The target is a putative bacterial pterin-4-alpha-carbinolamine dehydratase.

Target sequence: MLLHEIAKFRLHQFITLMWAEVDSKLTRTFQFSNFVEAWGFMTKVALLAEKMNHHPEWSNVYNKVEIHLTTHDSGNTVTNKDRELALAIDRLLM

Starting nanobody, numbered sequentially along the chain: QVQLQESGGGLVQPGGSLRLSCAASGFTSPIYAYGWFRQAPGKEREFVAASMTASGLTNYADSVKGRFTISTDNAKNTVYLQMNSLNSGDTAVYYCAANDRTKGPLRGPSAYDYWGQGTQVTVSS

The two are predicted to dock like this:
Amino acid sequence: MLLHEIAKFRLHQFITLMWAEVDSKLTRTFQFSNFVEAWGFMTKVALLAEKMNHHPEWSNVYNKVEIHLTTHDSGNTVTNKDRELALAIDRLLM
Amino acid sequence: QVQLQESGGGLVQPGGSLRLSCAASGFTSPIYAYGWFRQAPGKEREFVAASMTASGLTNYADSVKGRFTISTDNAKNTVYLQMNSLNSGDTAVYYCAANDRTKGPLRGPSAYDYWGQGTQVTVSS
Repeated sequence: MLLHEIAKFRLHQFITLMWAEVDSKLTRTFQFSNFVEAWGFMTKVALLAEKMNHHPEWSNVYNKVEIHLTTHDSGNTVTNKDRELALAIDRLLM
Repeated sequence: QVQLQESGGGLVQPGGSLRLSCAASGFTSPIYAYGWFRQAPGKEREFVAASMTASGLTNYADSVKGRFTISTDNAKNTVYLQMNSLNSGDTAVYYCAANDRTKGPLRGPSAYDYWGQGTQVTVSS
């Protein structure tokens, strides 16, 4: 059955268009109108991360949030866990 | 200079269809998302639909779900709104919006830095 492989290929393509792979991490910077909006976003990401048992490396300066996703158990490489969390994060902004 | 230009508005009978187009030009960064909003006389501007360009994720206002479809042609920097089964409640000026960076939830107008001038859609018999 090729459906699972097609879905994995599509997920990879979507993630690489919006998230950059830098130093074996999926990396993206988000900029909001103000700190309250940035913090609200981070709070929702924290809940998603805990639900998915997969947590980001991240930072926040005022209205900017930088997120890095990598899988420690895989030798600090990008896996489908990282891609699934990246997609879930993008969906928060729909 | 960034510009968004809507087209395809007009007069249509109840139950009819229209397709709006919005051509984006002047962006120096890739467009992250498109939105459609509408404003009826005496009312606040309301969200209609949004699409993230890379993922193709979409969202719709409850009042248009199942009747309207947002789509994009990323090669042409163009977003469309197919509006079916139109009723008098859909009469409004429709605005195209876009951004090239993340600013918050796409249902909110503050998520978008760039706006078109609007196109009138009138549903009457």

Every structure and outcome here comes from computation, and no affinity has been measured.

What does T58->M do in the nanobody's CDR2?

Prediction: Affinity is about the same. The model cannot place the nanobody reliably with either threonine or methionine, so there are no contacts to interpret. The starting sequence remains the baseline.

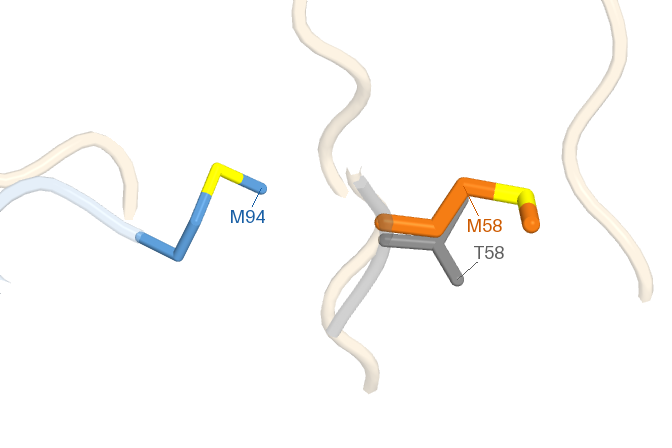
T58->M near target M94, with the old side chain gray, the new one orange and target residues blue. Dashes in these pictures mark polar contacts in a single prediction; the text goes by what most predictions agree on, which may be fewer bonds.

What about L57->Y, one position earlier?

Prediction: Affinity is lower, and leucine stays. The binding arrangement is still uncertain, so the structure cannot tell us why the aromatic side chain fares worse.

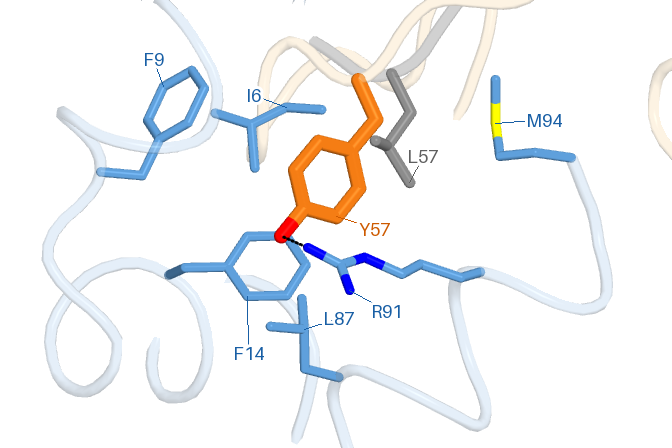
L57->Y with target I6, F9, F14, L87, R91 and M94.

What happens when Y32->W in CDR1 is paired with G104->P in CDR3?

Prediction: Affinity is higher, and the pair becomes the baseline. A credible interface appears. Binder W32 lies against target L17 and L93 and hydrogen-bonds to the backbone of L17, while binder P104 rests on target F32 and L93. Both rings suit these nonpolar partners, and proline may also stiffen the loop, but this design cannot separate their contributions.

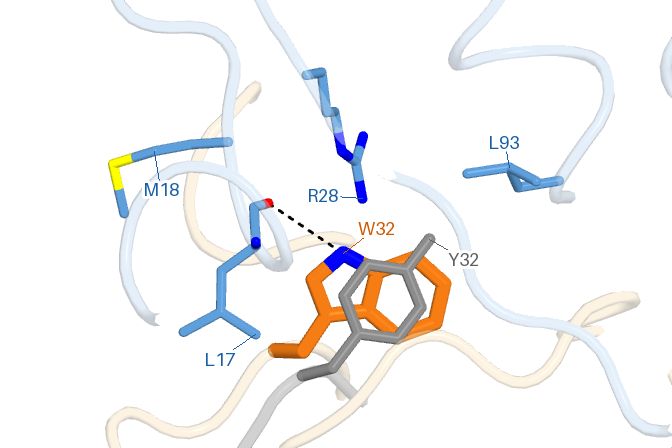
Y32->W with target L17, M18, R28 and L93.

How does S55->R in CDR2 fare?

Prediction: It gives lower affinity and is dropped. Serine only grazes target D90. Arginine could in principle pair with that acid, but the model instead loses confidence in the nanobody's placement, perhaps because the long side chain lacks room.

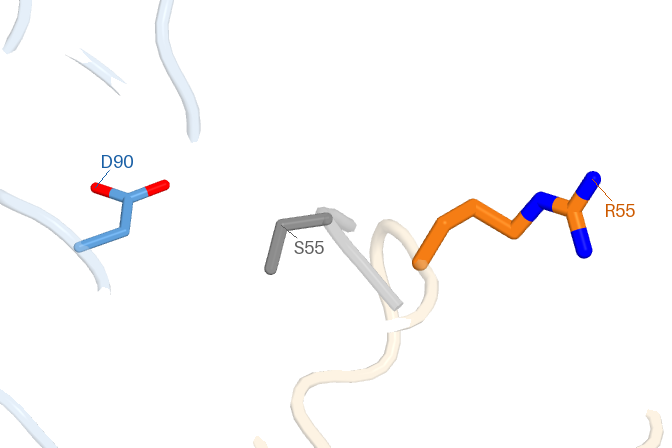
S55->R laid onto the earlier design's pose, beside target D90.

Does M52->F in CDR2 make a difference?

Prediction: Affinity is essentially unchanged, so methionine stays. Both side chains lie against target D90, L93 and M94, and binder L57 adds a contact with M94. Either hydrophobic shape seems able to cover this end of the target chain.

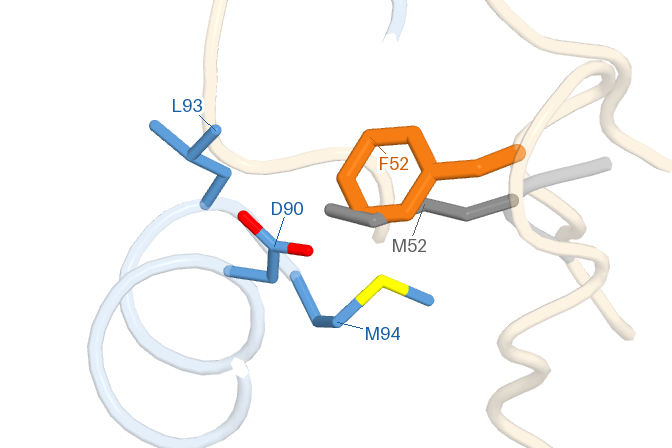
M52->F with target D90, L93 and M94.

What is the effect of T102->L in CDR3?

Prediction: Affinity is much higher, and L102 joins the baseline. Threonine hydrogen-bonds to target R28 and the backbone of T16, and touches L93. Leucine gives up those bonds and nestles against target F30, F32 and L93, while its backbone hydrogen-bonds with Q31 and S33. Binder W32 shifts from target L93 toward T16, F30 and Q31, and binder M52 leaves D90. Leucine probably fills a hydrophobic patch in a way that aligns the loop with the end of the target's strand.

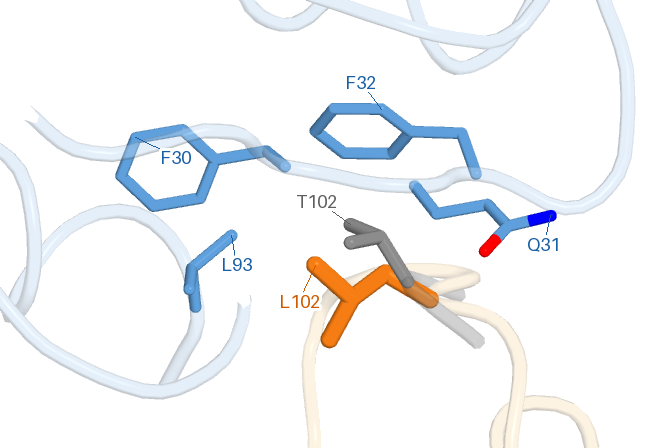
T102->L with target F30, Q31, F32 and L93, the old binder laid onto the new pose.

What follows from A54->G in CDR2?

Prediction: The design has higher affinity, and G54 is carried forward. Alanine presses against target L17 and M18, whereas glycine hardly reaches them. Lost contact does not explain a gain, though removing the methyl group may ease crowding or let the loop turn more comfortably.

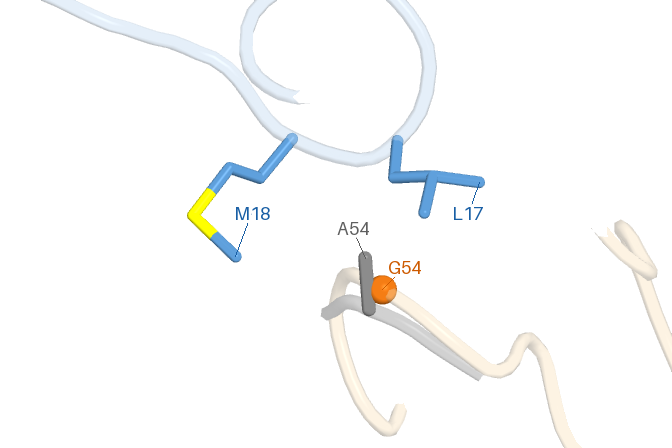
A54->G beside target L17 and M18.

And R101->L in CDR3?

Prediction: Affinity is lower, so arginine is retained. Both residues contact target Q31, F32 and S33, but the surroundings shift: binder W32 loses Q31, K103 trades target E37 for S33, and CDR2 contacts rearrange. Arginine may better suit this partly polar surface, although its own contacts do not settle the matter.

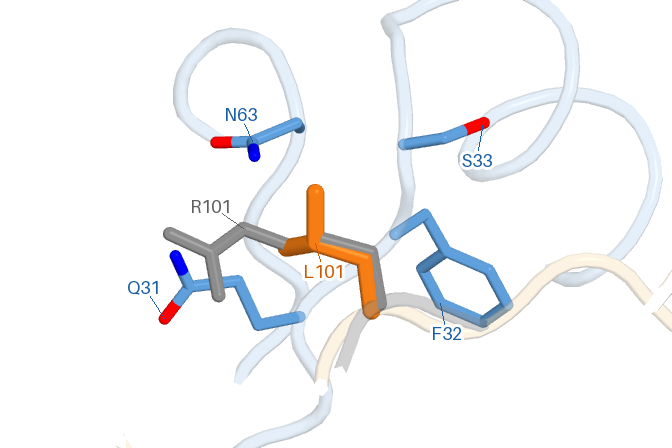
R101->L with target Q31, F32, S33 and N63.

What does the reversal L102->T do?

Prediction: Affinity is much lower, and the baseline keeps leucine. Threonine still touches target F32 and L93, but loses the packing on F30 and Q31 and the backbone bonds to Q31 and S33. Binder W32 also lets go of target T16, F30 and Q31. This supports the idea that L102 positions its neighbours as well as itself.

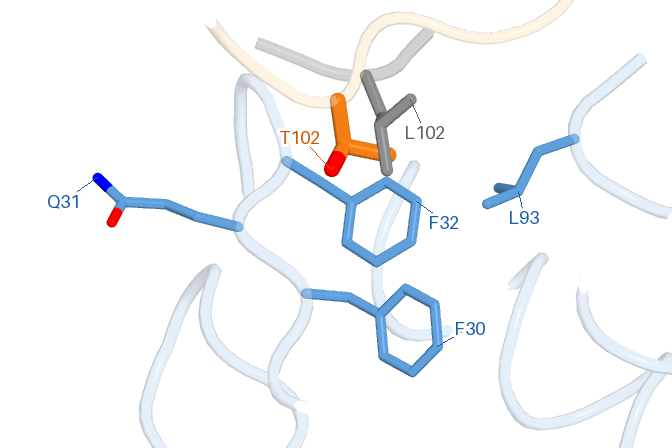
L102->T with target F30, Q31, F32 and L93.

How does W32->F in CDR1 compare?

Prediction: Affinity holds about level, and tryptophan stays in the baseline. The smaller ring contacts target L17 in place of T16, F30 and Q31. Binder R101 loses target S33, while M52 gains D90. The site appears to accept aromatic rings in more than one arrangement.

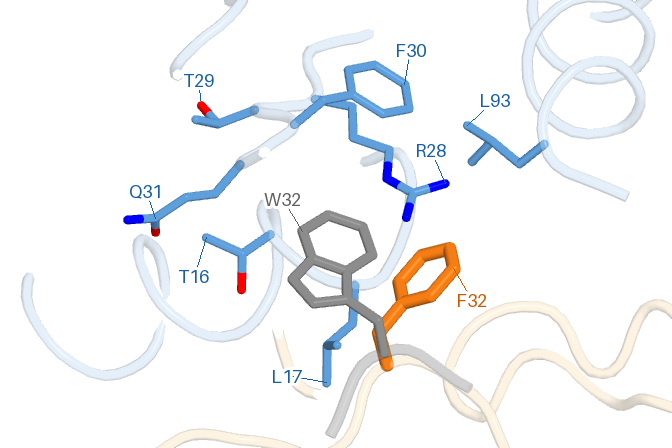
Binder W32->F with target T16, L17, F30, Q31 and nearby residues.

What comes of combining S55->G and L57->M in CDR2?

Prediction: There is little change in affinity, and neither substitution is kept. Binder position 55 stays peripheral, brushing target M18 instead of L17 and D90. Methionine preserves leucine's contacts with target D90, R91 and M94 and adds L87, while binder M52 trades M94 for D90. Together they seem merely to redistribute packing around the target's last helix.

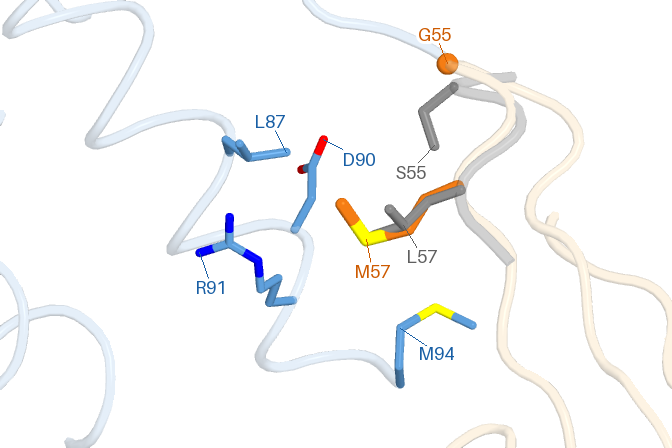
L57->M and S55->G with target L87, D90, R91 and M94.

What does L102->Y do to the CDR3 interface?

Prediction: Much lower affinity results, so leucine remains. Tyrosine retains target F32, L93 and the backbone bond with Q31, but loses the S33 bond and the packing on F30 and Q31. Binder W32 moves from target T16, F30 and Q31 to L93. With both threonine and tyrosine faring poorly, the patch seems to favor a medium-sized, wholly nonpolar side chain.

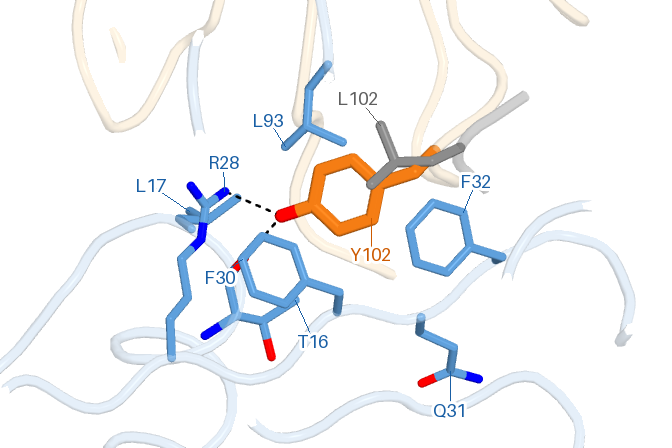
L102->Y with target F30, Q31, F32, L93 and nearby residues.

How does P105->I in CDR3 turn out?

Prediction: Affinity is far lower, and proline stays. Proline only skims target L93 and M94, and isoleucine even adds a backbone hydrogen bond with L93. However, binder R101 loses target Q31, L102 loses its bond to the S33 backbone, and P104 loses L93. Proline's likely role is to hold the loop in shape for these neighbours.

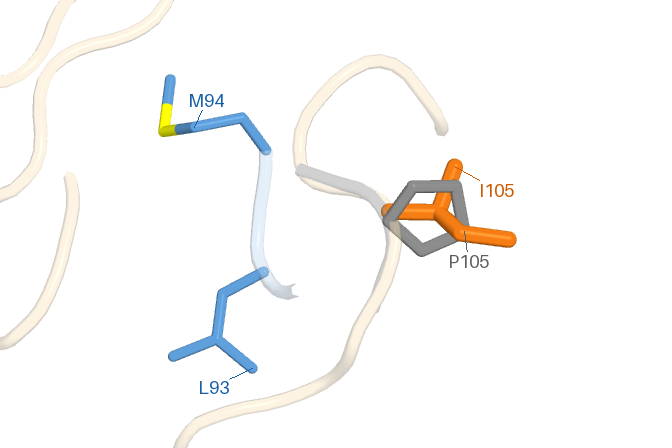
P105->I beside target L93 and M94.

What about R107->V, further along CDR3?

Prediction: This design has lower affinity and is set aside. Either residue forms a backbone hydrogen bond with target M94, so the direct contact does not explain the loss. Binder W32 loses target T16 and Q31, and L57 moves from M94 to L87, suggesting that valine alters how the nanobody sits.

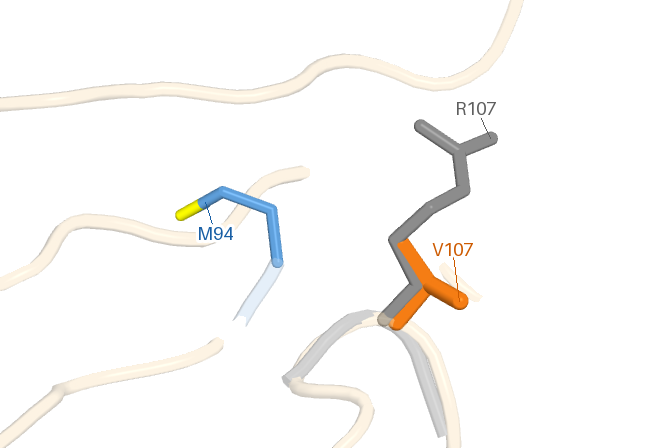
R107->V beside target M94.

What happens with L106->W in CDR3?

Prediction: Affinity is much lower, and the baseline is unchanged. Leucine lies against target L93 and M94 and makes backbone hydrogen bonds with both. With tryptophan, no reliable binding arrangement emerges, possibly because its double ring is too bulky here.

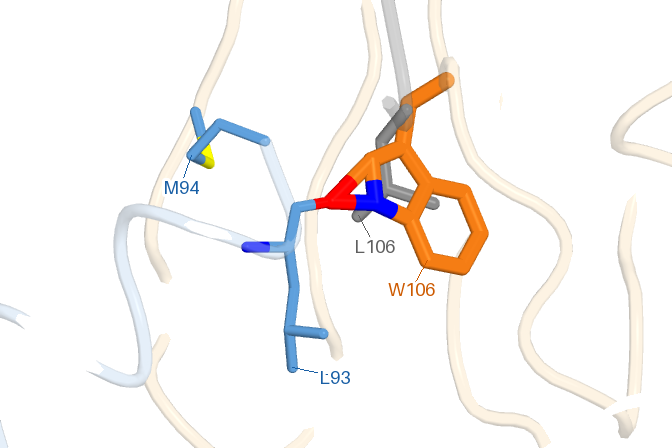
L106->W with target L93 and M94.

And L106->I?

Prediction: Affinity is comparable, and leucine is kept. Isoleucine preserves both backbone bonds and the packing on target M94, though not on L93. Binder M52 loses target M94, and L57 gains L87. An aliphatic side chain of the same size appears to serve about as well.

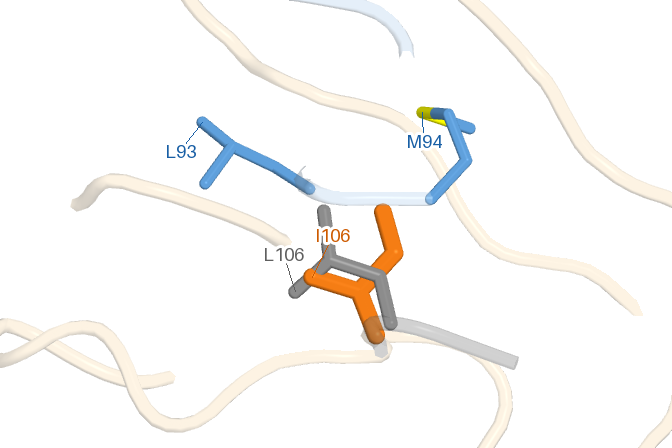
L106->I with target L93 and M94.

How does L106->Y fare?

Prediction: Affinity is far lower, so L106 stays. Tyrosine keeps the packing and backbone bonds with target L93 and M94, and CDR2 contacts shift only modestly, leaving the large loss unexplained by contacts. Taken with tryptophan and isoleucine, it suggests that this position accommodates aliphatic side chains better than large rings.

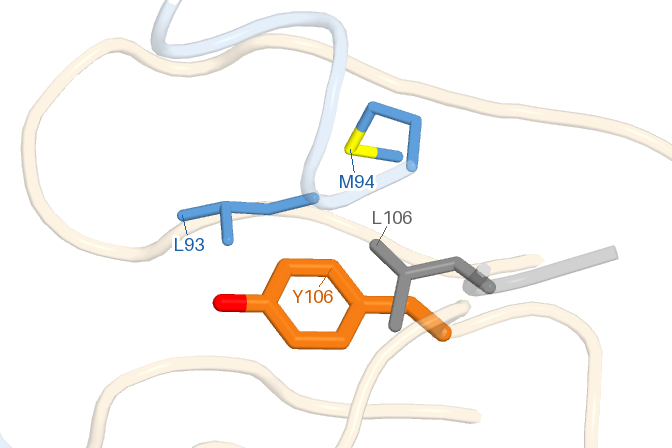
L106->Y with target L93 and M94.

What does W32->Y, the original CDR1 residue, do in this setting?

Prediction: Affinity is higher, and tyrosine enters the baseline. Where tryptophan touches target T16, F30 and Q31, tyrosine lies against T16 and L17 and hydrogen-bonds to the Q31 backbone. Binder R101 loses target S33. Since phenylalanine brings no gain, the hydroxyl is the likely advantage. The result also hints that G104->P drove the earlier paired gain, though it is never tested alone.

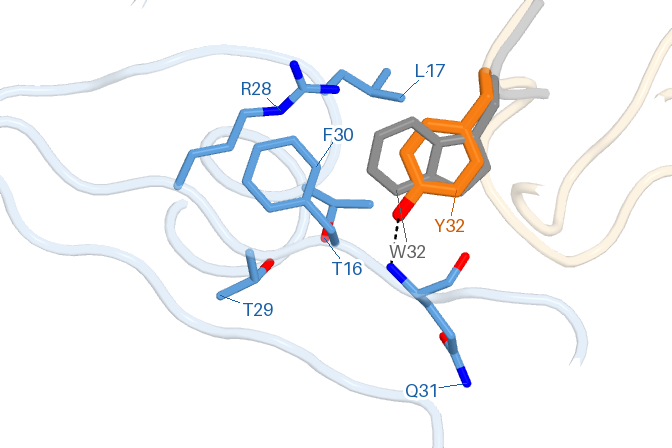
W32->Y with target T16, L17, F30, Q31 and nearby residues.

This is the best design overall, with a confidently modelled interface and much higher predicted affinity than the start. It differs from the start by A54->G, T102->L and G104->P.

Final sequence: QVQLQESGGGLVQPGGSLRLSCAASGFTSPIYAYGWFRQAPGKEREFVAASMTGSGLTNYADSVKGRFTISTDNAKNTVYLQMNSLNSGDTAVYYCAANDRLKPPLRGPSAYDYWGQGTQVTVSS

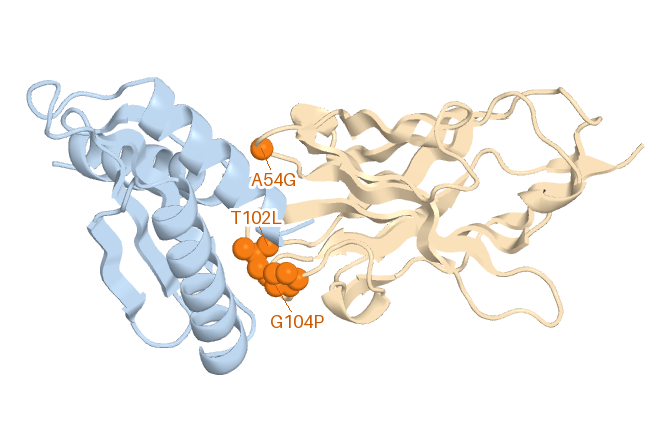
The final complex, with the target pale blue, the binder pale orange and side chains that differ from the start as orange spheres.

What, then, does this target want from a binder?

The predictions favor a CDR3 that covers the hydrophobic patch of target F30, F32 and L93 while making backbone hydrogen bonds on both sides of it. Leucine at binder 102 fills the patch and bonds with target Q31 and S33, with P104 packing alongside. Leucine or isoleucine at binder 106 meets the end of the target chain, bonding with L93 and M94. Proline at 105 appears to shape the loop, and arginine is preferred to the hydrophobic replacements tried at 101 and 107.

Around that core, the models favor tyrosine at binder 32, reaching the target's Q31 backbone, and glycine at 54, beside target L17 and M18. Hydrophobic residues at binder 52 and 57 cover the target's last helix and tail, with some latitude in shape. The choices predicted to cost most are threonine or tyrosine at 102, isoleucine at 105, and tryptophan or tyrosine at 106. Arginine at 55 is also disfavored, as is tyrosine at 57, though the latter is tried only before a credible interface forms.